Researcher: The target is a Sua5/YciO/YrdC/YwlC family protein from the Parcubacteria group: MLLEINTTNPEYPKIKQVVTKLKLGGVIVYPTDTIYGLGCDIFCAEAIDQIYKIKNKKATGFSFVCSDLKEIAKYAVVSDTAYRIMKRVLPGPYTFVFKATKLVPQRLIPEKKTVAIRIPDNTICLEIVKQLGHPIVSTSVNISSEPNYSDPMGIEKEFGNKVDLVINAGVLENEPSTVIDFTTDKPTLIRSGKGSIDFLDI

The starting binder is an antibody Fv: VH: QVQLQQWGAGLLKPSETLSLTCAVYGGSLRGVFLSWIRQPPGKGLEWIGEIARNTPPDYNPSLKSRVTMSVDTSKNQFSLKVSSVTAADTAVYFCARQGDDDAKSLVWGKGTTVTVSS VL: QSVLTQPPSASGTPGQRVSISCSGSSSIIGLFSVWWYQQLPGTAPKLLIFEDDERPSGVPDRFSGSKSGTSASLAISGLRSEDEADYYCAALDFDLEARVFGTGTKVTVL

Predicted starting complex, target first:
């Protein structure tokens, strides 16, 4: 099902409809500040398994979309330095990798026990997570190793029978997030992307 | 070794703007947090805010409406402005520089005494 | 308002052990690390302890830090006359979105 939501002033009834789908174990396509995300409630095991089927792999590229830094701190071991950096650059086009806490669902933990987390600068995305009350899964809308889909009409055509809802917020840029590793004392760059890295000593 | 030197006007009248500058010697402004902290006479320390290169400043919410911090990369300096000062802004003001490795490269300036006349 | 509460004073004789408590809420001490500073009269603060219990290079091992729940402690063993100073704990406060310093403790060597 394709659902158009206003990007600057999202309609509350439509956000509530998306949250209801997620609570019932739905898989959705939703906008971010980079690319469209494929996601579900992090606590819904059946929905997570459905995303693995769509991606045709056990994902090492899954991240959590959180609503704020307090929510990040529940699922990630956050150093003082990481908090200070995140406070300045979030919401924004970054993915931060942390050591996971015990609250991270086991289906989502890679062998290294890390978690990748985002707070995207996108009002639709953040309102969904706020109303759901906990994080959603985020991964690219593609089959593994293939190009990302950026047009919601093309996403509906290709994935509409595999997901419960596709949010239409227009065509998005195809520039990925900047990925930074906070699992050690010194932050390191994993992937250059949309977010500035001037705060790193590289 | 990294060293900080700080300066600025030490005596102000109410409603004036406090302006302080801190120069960094022997170290880069990349990958660091640049901070201002103040200490009123006979009282404890108060964090004013911090800035990192090419990011928005992070200010103490109690002071945010009056505070501006900036970085001059060409001079390797950073500065503090506090508008509309009152006697409550009388304090010793310290600048500090800390690397992205938390405490390992933390350095403080020697302080600048600022007095706001009544 | 979040407050990091310290005793206003502590004292000991040379060679004794002095402990300074720092108490806060779960939104400050429970989430983030506690830092300890020494301030000699008329000088800038000097970092003694970071990340709850780590010492910077050049800080003697007779200074130690610990944290349990919403309380942290700085211990000075083998107290010396040069340890007479003001001591402050500090931490990030998640709810205030600011770094907060403790109320301060004056250590007197008798």
């Amino acid at each position: 099902m394709l659902l158009e939501i206003n990007t600057t002033n999202p309609e509350y009834p439509k956000i509530k409809q998306v949250v209801t789908k997620l609570k019932l174990g739905g898989v959705i396509v939703y906008p971010t500040d980079t690319i469209y995300g494929l996601g579900c409630d992090i606590f819904c095991a059946e929905a997570i398994d459905q995303i693995y089927k769509i991606k045709n792999k056990k994902a090492t590229g899954f991240s959590f979309v959180c609503s704020d830094l307090k929510e990040i701190a529940k699922y990630a071991v956050v150093s003082d330095t990481a908090y200070r950096i995140m406070k300045r650059v979030l919401p924004g086009p970054y993915t931060f990798v942390f050591k996971a806490t015990k609250l991270v669902p086991q289906r989502l933990i890679p062998e290294k026990k890390t978690v990748a987390i985002r707070i995207p600068d996108n009002t639709i995305c953040l309102e969904i997570v706020k109303q759901l009350g906990h994080p959603i899964v985020s991964t690219s809308v593609n089959i593994s190793s293939e190009p990302n889909y950026s047009d919601p009409m093309g996403i509906e055509k290709e994935f509409g029978n595999k997901v419960d809802l596709v949010i239409n917020a227009g065509v998005l840029e195809n520039e990925p997030s900047t990925v930074i590793d906070f699992t050690t004392d010194k932050p390191t760059l994993i992937r250059s992307g949309k977010g500035s890295i001037d705060f790193l000593d590289i | 070794q990294v060293q900080l030197q700080q300066w600025g006007a030490g005596l102000l009248k109410p409603s004036e703007t406090l302006s302080l500058t801190c120069a960094v010697y022997g170290g880069s402004l990349r990958g660091v947090f640049l901070s201002w902290i103040r200490q009123p006479p006979g009282k404890g320390l108060e964090w004013i805010g911090e800035i990192a290169r090419n990011t928005p400043p992070d200010y103490n919410p109690s002071l945010k409406s009056r505070v501006t911090m900036s970085v001059d990369t060409s001079k390797n300096q950073f500065s503090l402005k506090v508008s509309s000062v009152t006697a409550a802004d009388t304090a010793v003001y310290f600048c500090a520089r800390q690397g992205d490795d938390d405490a390992k490269s933390l350095v403080w300036g020697k302080g600048t005494t600022v007095t706001v006349s009544s | 308002q979040s407050v990091l509460t310290q005793p206003p004073s502590a004292s000991g004789t040379p060679g004794q052990r002095v402990s300074i408590s720092c108490s806060g809420s779960s939104s400050i001490i429970g989430l983030f690390s506690v830092w300890w500073y020494q301030q000699l009269p008329g000088t800038a603060p000097k970092l003694l302890i970071f990340e709850d219990d780590e010492r910077p290079s050049g800080v003697p091992d007779r200074f130690s830090g610990s944290k349990s729940g919403t309380s942290a402690s700085l211990a000075i063993s083998g107290l010396r006359s040069e340890d007479e100073a003001d001591y402050y704990c500090a931490a990030l406060d998640f709810d205030l979105e600011a770094r907060v310093f403790g109320t301060g403790t004056k250590v007197t060597v008798l």

Where do they meet?

Modeller: Mainly along the target's helical stretch from Asp80 to Arg88, with Lys70, Asp198 and Phe199 nearby. Binder residues are marked HC or LC for heavy or light chain and numbered sequentially along each; unmarked residues are the target's. HC Glu50 forms salt bridges with Arg84 and Arg88, HC Asp58 with Lys87, and LC Asp95 with Lys70. None of these binders has been made or tested, so structures and outcomes alike are predictions.

Researcher: Call the best design so far the template. The first candidate is HC Gln98Arg, replacing a CDR-H3 glutamine that hydrogen-bonds to Arg84. How does binding shift, if at all?

Modeller: Predicted binding shifts downward. No reliable pose emerges, but an arginine beside Arg84 plausibly trades a hydrogen bond for repulsion.

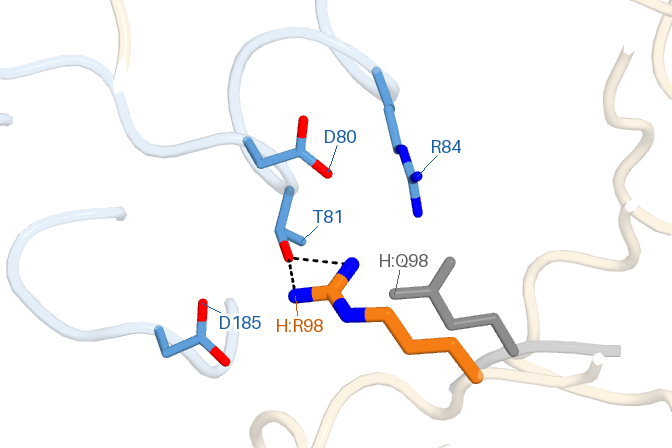
HC Gln98Arg near Asp80, Thr81, Arg84 and Asp185, with the old side chain gray, the new orange and target residues blue. Here and below, any dashes link polar atoms that lie close in one sampled model; a bond that most other predictions lack is treated as absent in the text.

Researcher: HC Phe33, in CDR-H1, rests against Thr81, Arg84, Ile85 and Arg88. Does HC Phe33Glu improve on the template?

Modeller: No, computed binding declines, and the pose is uncertain. A complementary charge apparently cannot replace the ring's broad packing.

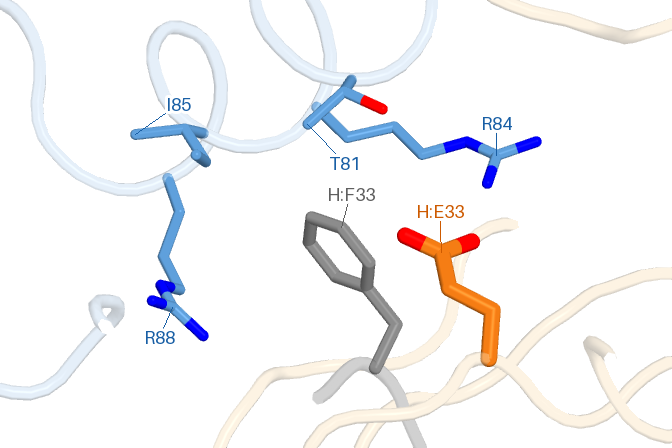
HC Phe33Glu with Thr81, Arg84, Ile85 and Arg88.

Researcher: HC Ala52, in CDR-H2, just grazes Arg88 and Phe199. Is HC Ala52Gly a stronger binder or a weaker one?

Modeller: A weaker one, by prediction. There is no dependable structure to inspect, but glycine removes the methyl group and may loosen the loop.

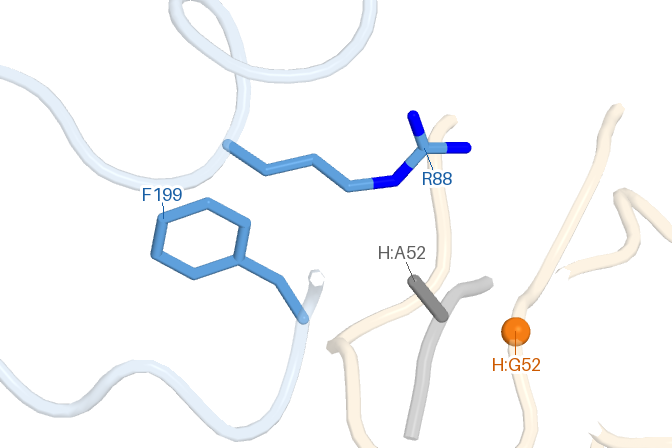
HC Ala52Gly with Arg88 and Phe199.

Researcher: Does HC Ala52Leu, at that same lightly touching position, leave affinity intact?

Modeller: Predicted affinity actually increases, and this becomes the template. Leucine settles against Arg88 and Phe199. Filling that space seems to outweigh losing the HC Phe33 contact with Ile85 and the hydrogen bonds from HC Asn54 to Asp198 and HC Gln98 to Arg84.

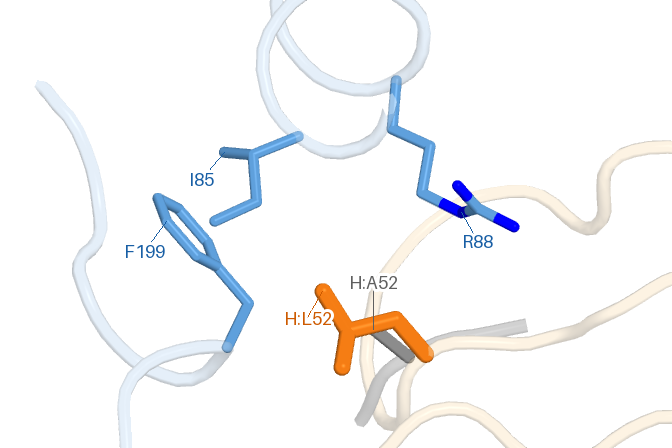
HC Ala52Leu with Ile85, Arg88 and Phe199.

Researcher: LC Ser33, in CDR-L1, holds Asp80 through backbone and side-chain hydrogen bonds. What do you predict for LC Ser33Thr?

Modeller: Probably no change in engagement, so serine stays. The backbone bond goes, but threonine's hydroxyl still reaches Asp80, which may suffice.

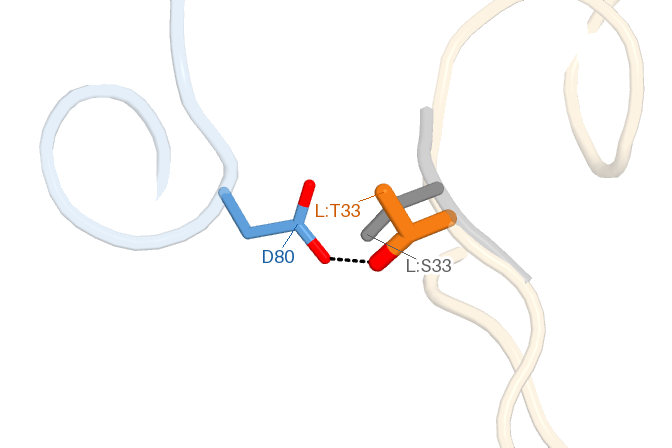
LC Ser33Thr with Asp80.

Researcher: LC Glu97, in CDR-L3, lies against Lys87 and bonds to it through its backbone. Would LC Glu97Tyr be a gain or a loss?

Modeller: Neither, as modelled. Tyrosine contacts Tyr83 and Lys87 without that bond. HC Asp58 gains a salt bridge to Arg88 while LC Leu92 leaves Asp80, so the changes may cancel.

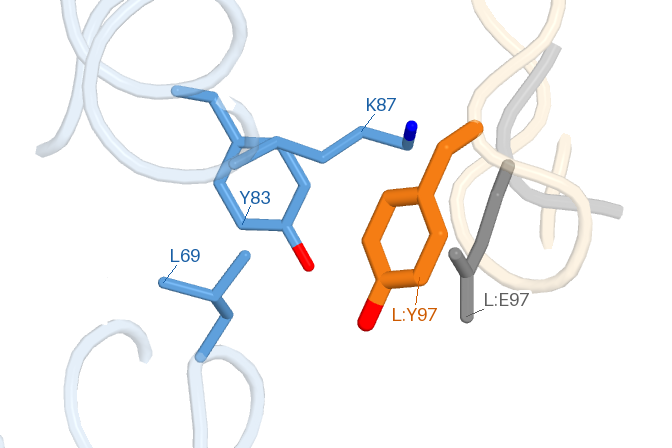
LC Glu97Tyr with Leu69, Tyr83 and Lys87.

Researcher: HC Pro56, in CDR-H2, only brushes Arg88. How does binding shift with HC Pro56Leu?

Modeller: Downward, in the prediction. Leucine hardly meets Arg88 either, though HC Asp58 gains a salt bridge to it. The contacts don't explain the decline; perhaps proline maintains the loop's shape.

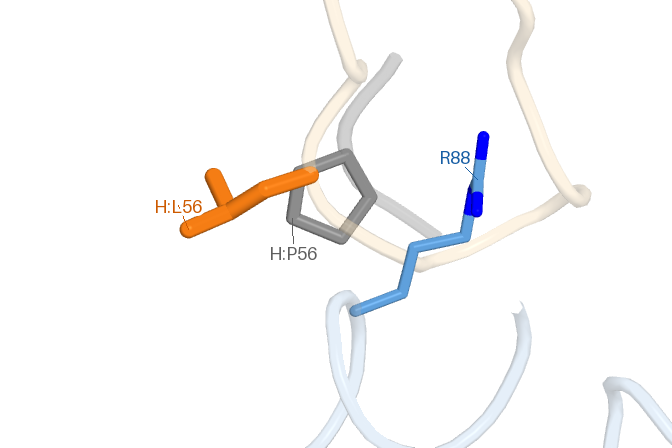
HC Pro56Leu with Arg88.

Researcher: Does pairing HC Ile51Val with HC Pro56Leu improve on the template? Both original residues skim Arg88.

Modeller: No, expected binding declines. Both replacements remain marginal to Arg88. Losing proline could account for it, leaving valine's own effect unclear.

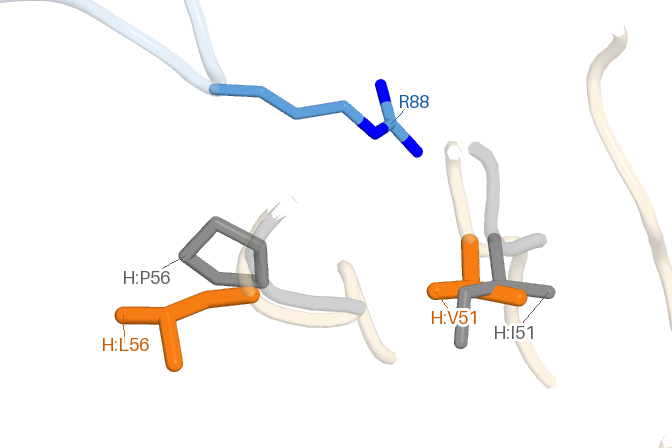
HC Ile51Val and HC Pro56Leu with Arg88.

Researcher: Take LC Ser33Ala with LC Leu92Phe. The serine bonds to Asp80, and the CDR-L3 leucine contacts Asp80 and Arg84. Stronger or weaker?

Modeller: Weaker, as computed. Alanine makes no lasting contact, while phenylalanine lies against Tyr83, Arg84 and Lys87. Both positions release Asp80, which may outweigh new contacts from HC Phe33 and HC Asp58, but neither edit can be blamed alone.

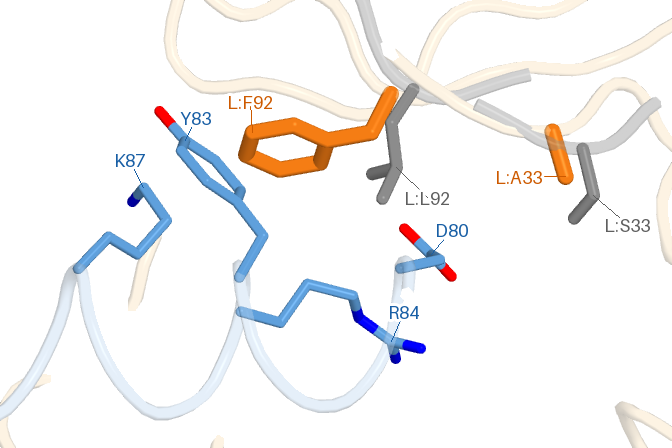
LC Ser33Ala and LC Leu92Phe with Asp80, Tyr83, Arg84 and Lys87.

Researcher: LC Phe94, in CDR-L3, touches Leu69, Lys70 and Tyr83. Does LC Phe94Ile leave affinity intact?

Modeller: Modelled affinity rises, so the edit joins the template. Isoleucine keeps Lys70 and Tyr83, LC Leu31 now reaches Ala73, and LC Glu97 loses its packing against Lys87. The smaller side chain may let the light chain seat better.

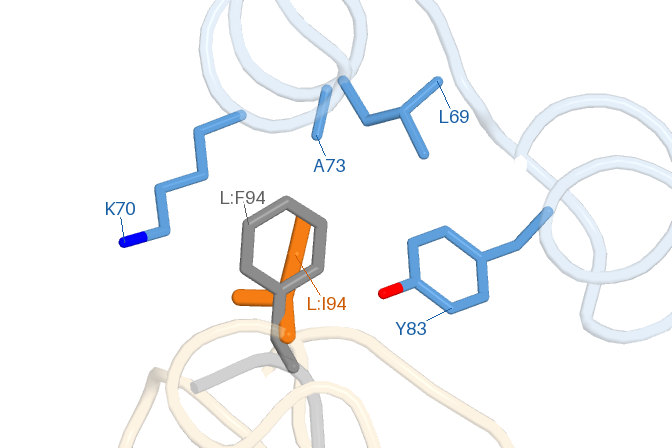
LC Phe94Ile with Leu69, Lys70, Ala73 and Tyr83.

Researcher: What do you predict for LC Leu31Gln, replacing that CDR-L1 leucine against Ala73?

Modeller: Probably unchanged engagement, so leucine stays. Glutamine scarcely reaches Ala73, while HC Lys104 gains a salt bridge to Asp185. Either that compensates or the Ala73 contact matters little.

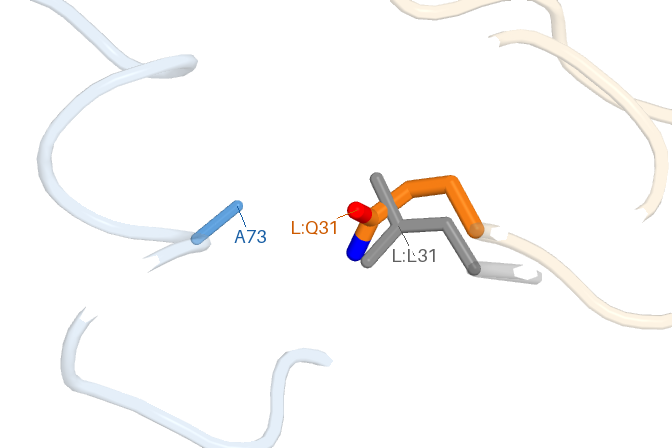
LC Leu31Gln with Ala73.

Researcher: HC Phe33 now sits against Arg84 and Arg88. Would HC Phe33Trp be a gain or a loss?

Modeller: A predicted loss. Tryptophan adds Ile85, and HC Lys104 pairs with Asp185, but HC Glu50 and HC Leu52 lose their packing against Arg88. The larger ring probably crowds its neighbours.

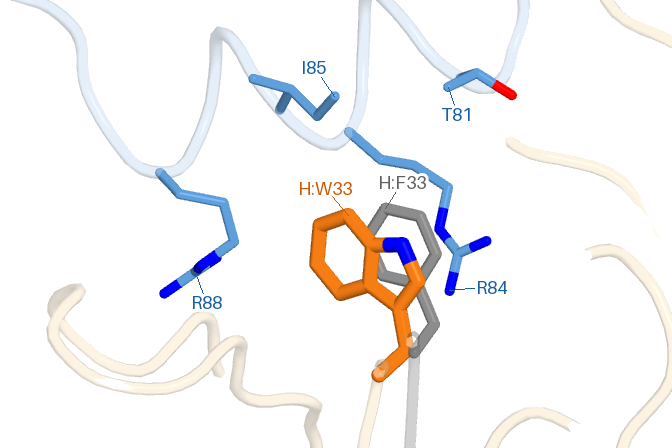
HC Phe33Trp with Thr81, Arg84, Ile85 and Arg88.

Researcher: HC Arg53 in CDR-H2 grazes Phe199, and HC Asp101 in CDR-H3 has no consistent partner. How does binding shift with HC Arg53Leu plus HC Asp101Ser?

Modeller: Upward, by prediction, and both enter the template. Leucine brushes Asp198 and Phe199, and serine brushes Lys186. HC Asn54 now hydrogen-bonds to the Asp198 backbone, and HC Gln98 regains its bond to Arg84. The benefit may be indirect, and the edits' shares cannot be separated.

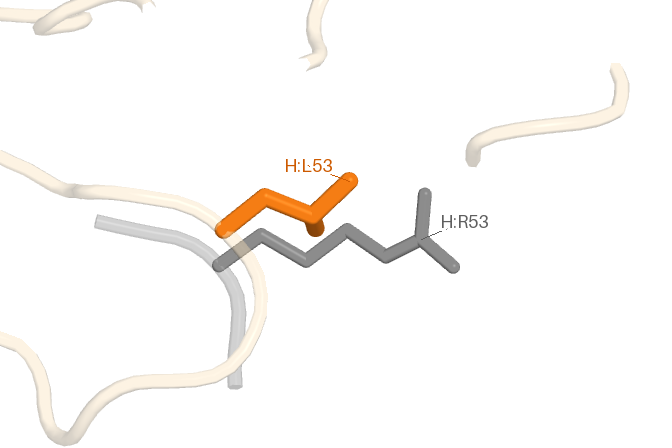
HC Arg53Leu, with no target residue near enough to draw.

Researcher: LC Ser33 still bonds to Asp80. Does LC Ser33Thr improve binding on this template?

Modeller: No, computed binding is on a par. Threonine keeps the hydrogen bonding and adds packing against Asp80, while LC Leu31 loses Ala73. Either hydroxyl residue seems to serve, and serine remains.

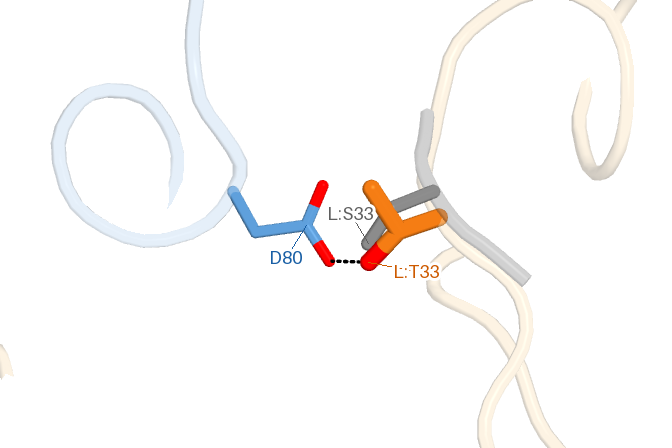
LC Ser33Thr with Asp80.

Researcher: HC Asp100, in CDR-H3, touches Pro187 in the starting design but has no stable contact now. Is HC Asp100Ile stronger or weaker?

Modeller: Stronger, as modelled, and it becomes the template. Isoleucine nestles against Ile85, and its backbone hydrogen-bonds to Thr81. A nonpolar side chain likely suits this patch better than a carboxylate, even though HC Asn54 loses its bond to Asp198 and LC Ser33 its side-chain bond to Asp80.

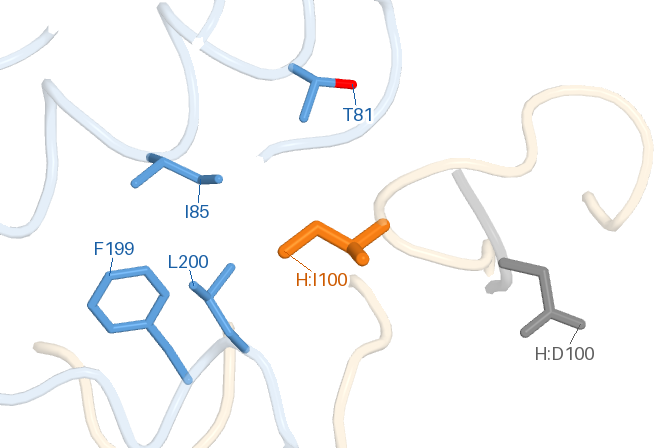
HC Asp100Ile with Thr81, Ile85, Phe199 and Leu200, the old binder overlaid on the new pose.

Researcher: HC Ile51, in CDR-H2, only skims Arg88. Does HC Ile51Gln leave affinity intact?

Modeller: Yes, predicted affinity is intact, and the template stands. Glutamine is equally peripheral, though HC Pro56 loses the packing it makes against Arg88 in this template. The edited side chain probably contributes little to the interface.

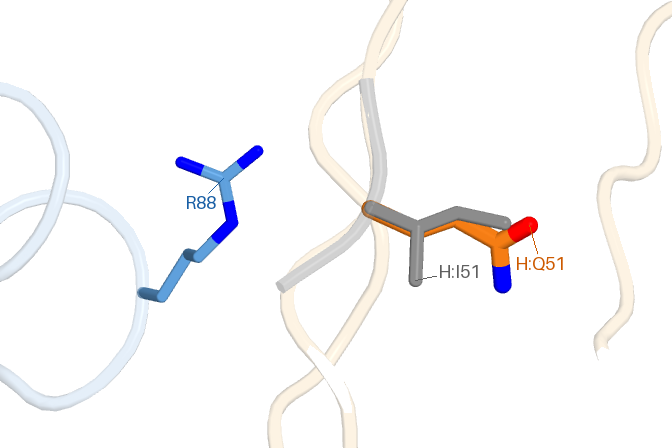
HC Ile51Gln with Arg88.

Researcher: Which candidate is best overall?

Modeller: The one carrying HC Ala52Leu, HC Arg53Leu, HC Asp100Ile, HC Asp101Ser and LC Phe94Ile. It is predicted to bind far better than the start, with a confidently modelled interface: VH: QVQLQQWGAGLLKPSETLSLTCAVYGGSLRGVFLSWIRQPPGKGLEWIGEILLNTPPDYNPSLKSRVTMSVDTSKNQFSLKVSSVTAADTAVYFCARQGISDAKSLVWGKGTTVTVSS VL: QSVLTQPPSASGTPGQRVSISCSGSSSIIGLFSVWWYQQLPGTAPKLLIFEDDERPSGVPDRFSGSKSGTSASLAISGLRSEDEADYYCAALDIDLEARVFGTGTKVTVL

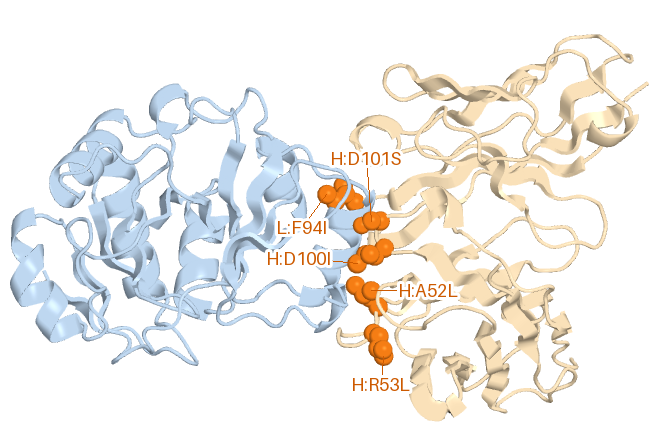
The final complex, with the target pale blue, the binder pale orange and side chains that differ from the start as orange spheres.

Researcher: What does this target want from a binder?

Modeller: The predictions favor well-fitted nonpolar side chains around its basic helix: leucine at HC 52 against Arg88 and Phe199, isoleucine at HC 100 against Ile85, and isoleucine at LC 94 against Lys70 and Tyr83. At HC 33, over Arg84 and Arg88, they prefer phenylalanine to glutamate or tryptophan. HC Leu53 and HC Ser101 are favored as a pair.

Polar contacts surround that packing. HC Glu50, HC Asp58 and LC Asp95 supply acidic partners for the target's arginines and lysines, though no edit probes them. Asp80 takes hydrogen bonds from LC Trp35 and from LC 33, where serine and threonine fare alike.

The predictions argue against arginine at HC 98 beside Arg84, glycine at HC 52, leucine in place of HC Pro56, and the combination of LC Ser33Ala and LC Leu92Phe, which gives up contacts with Asp80.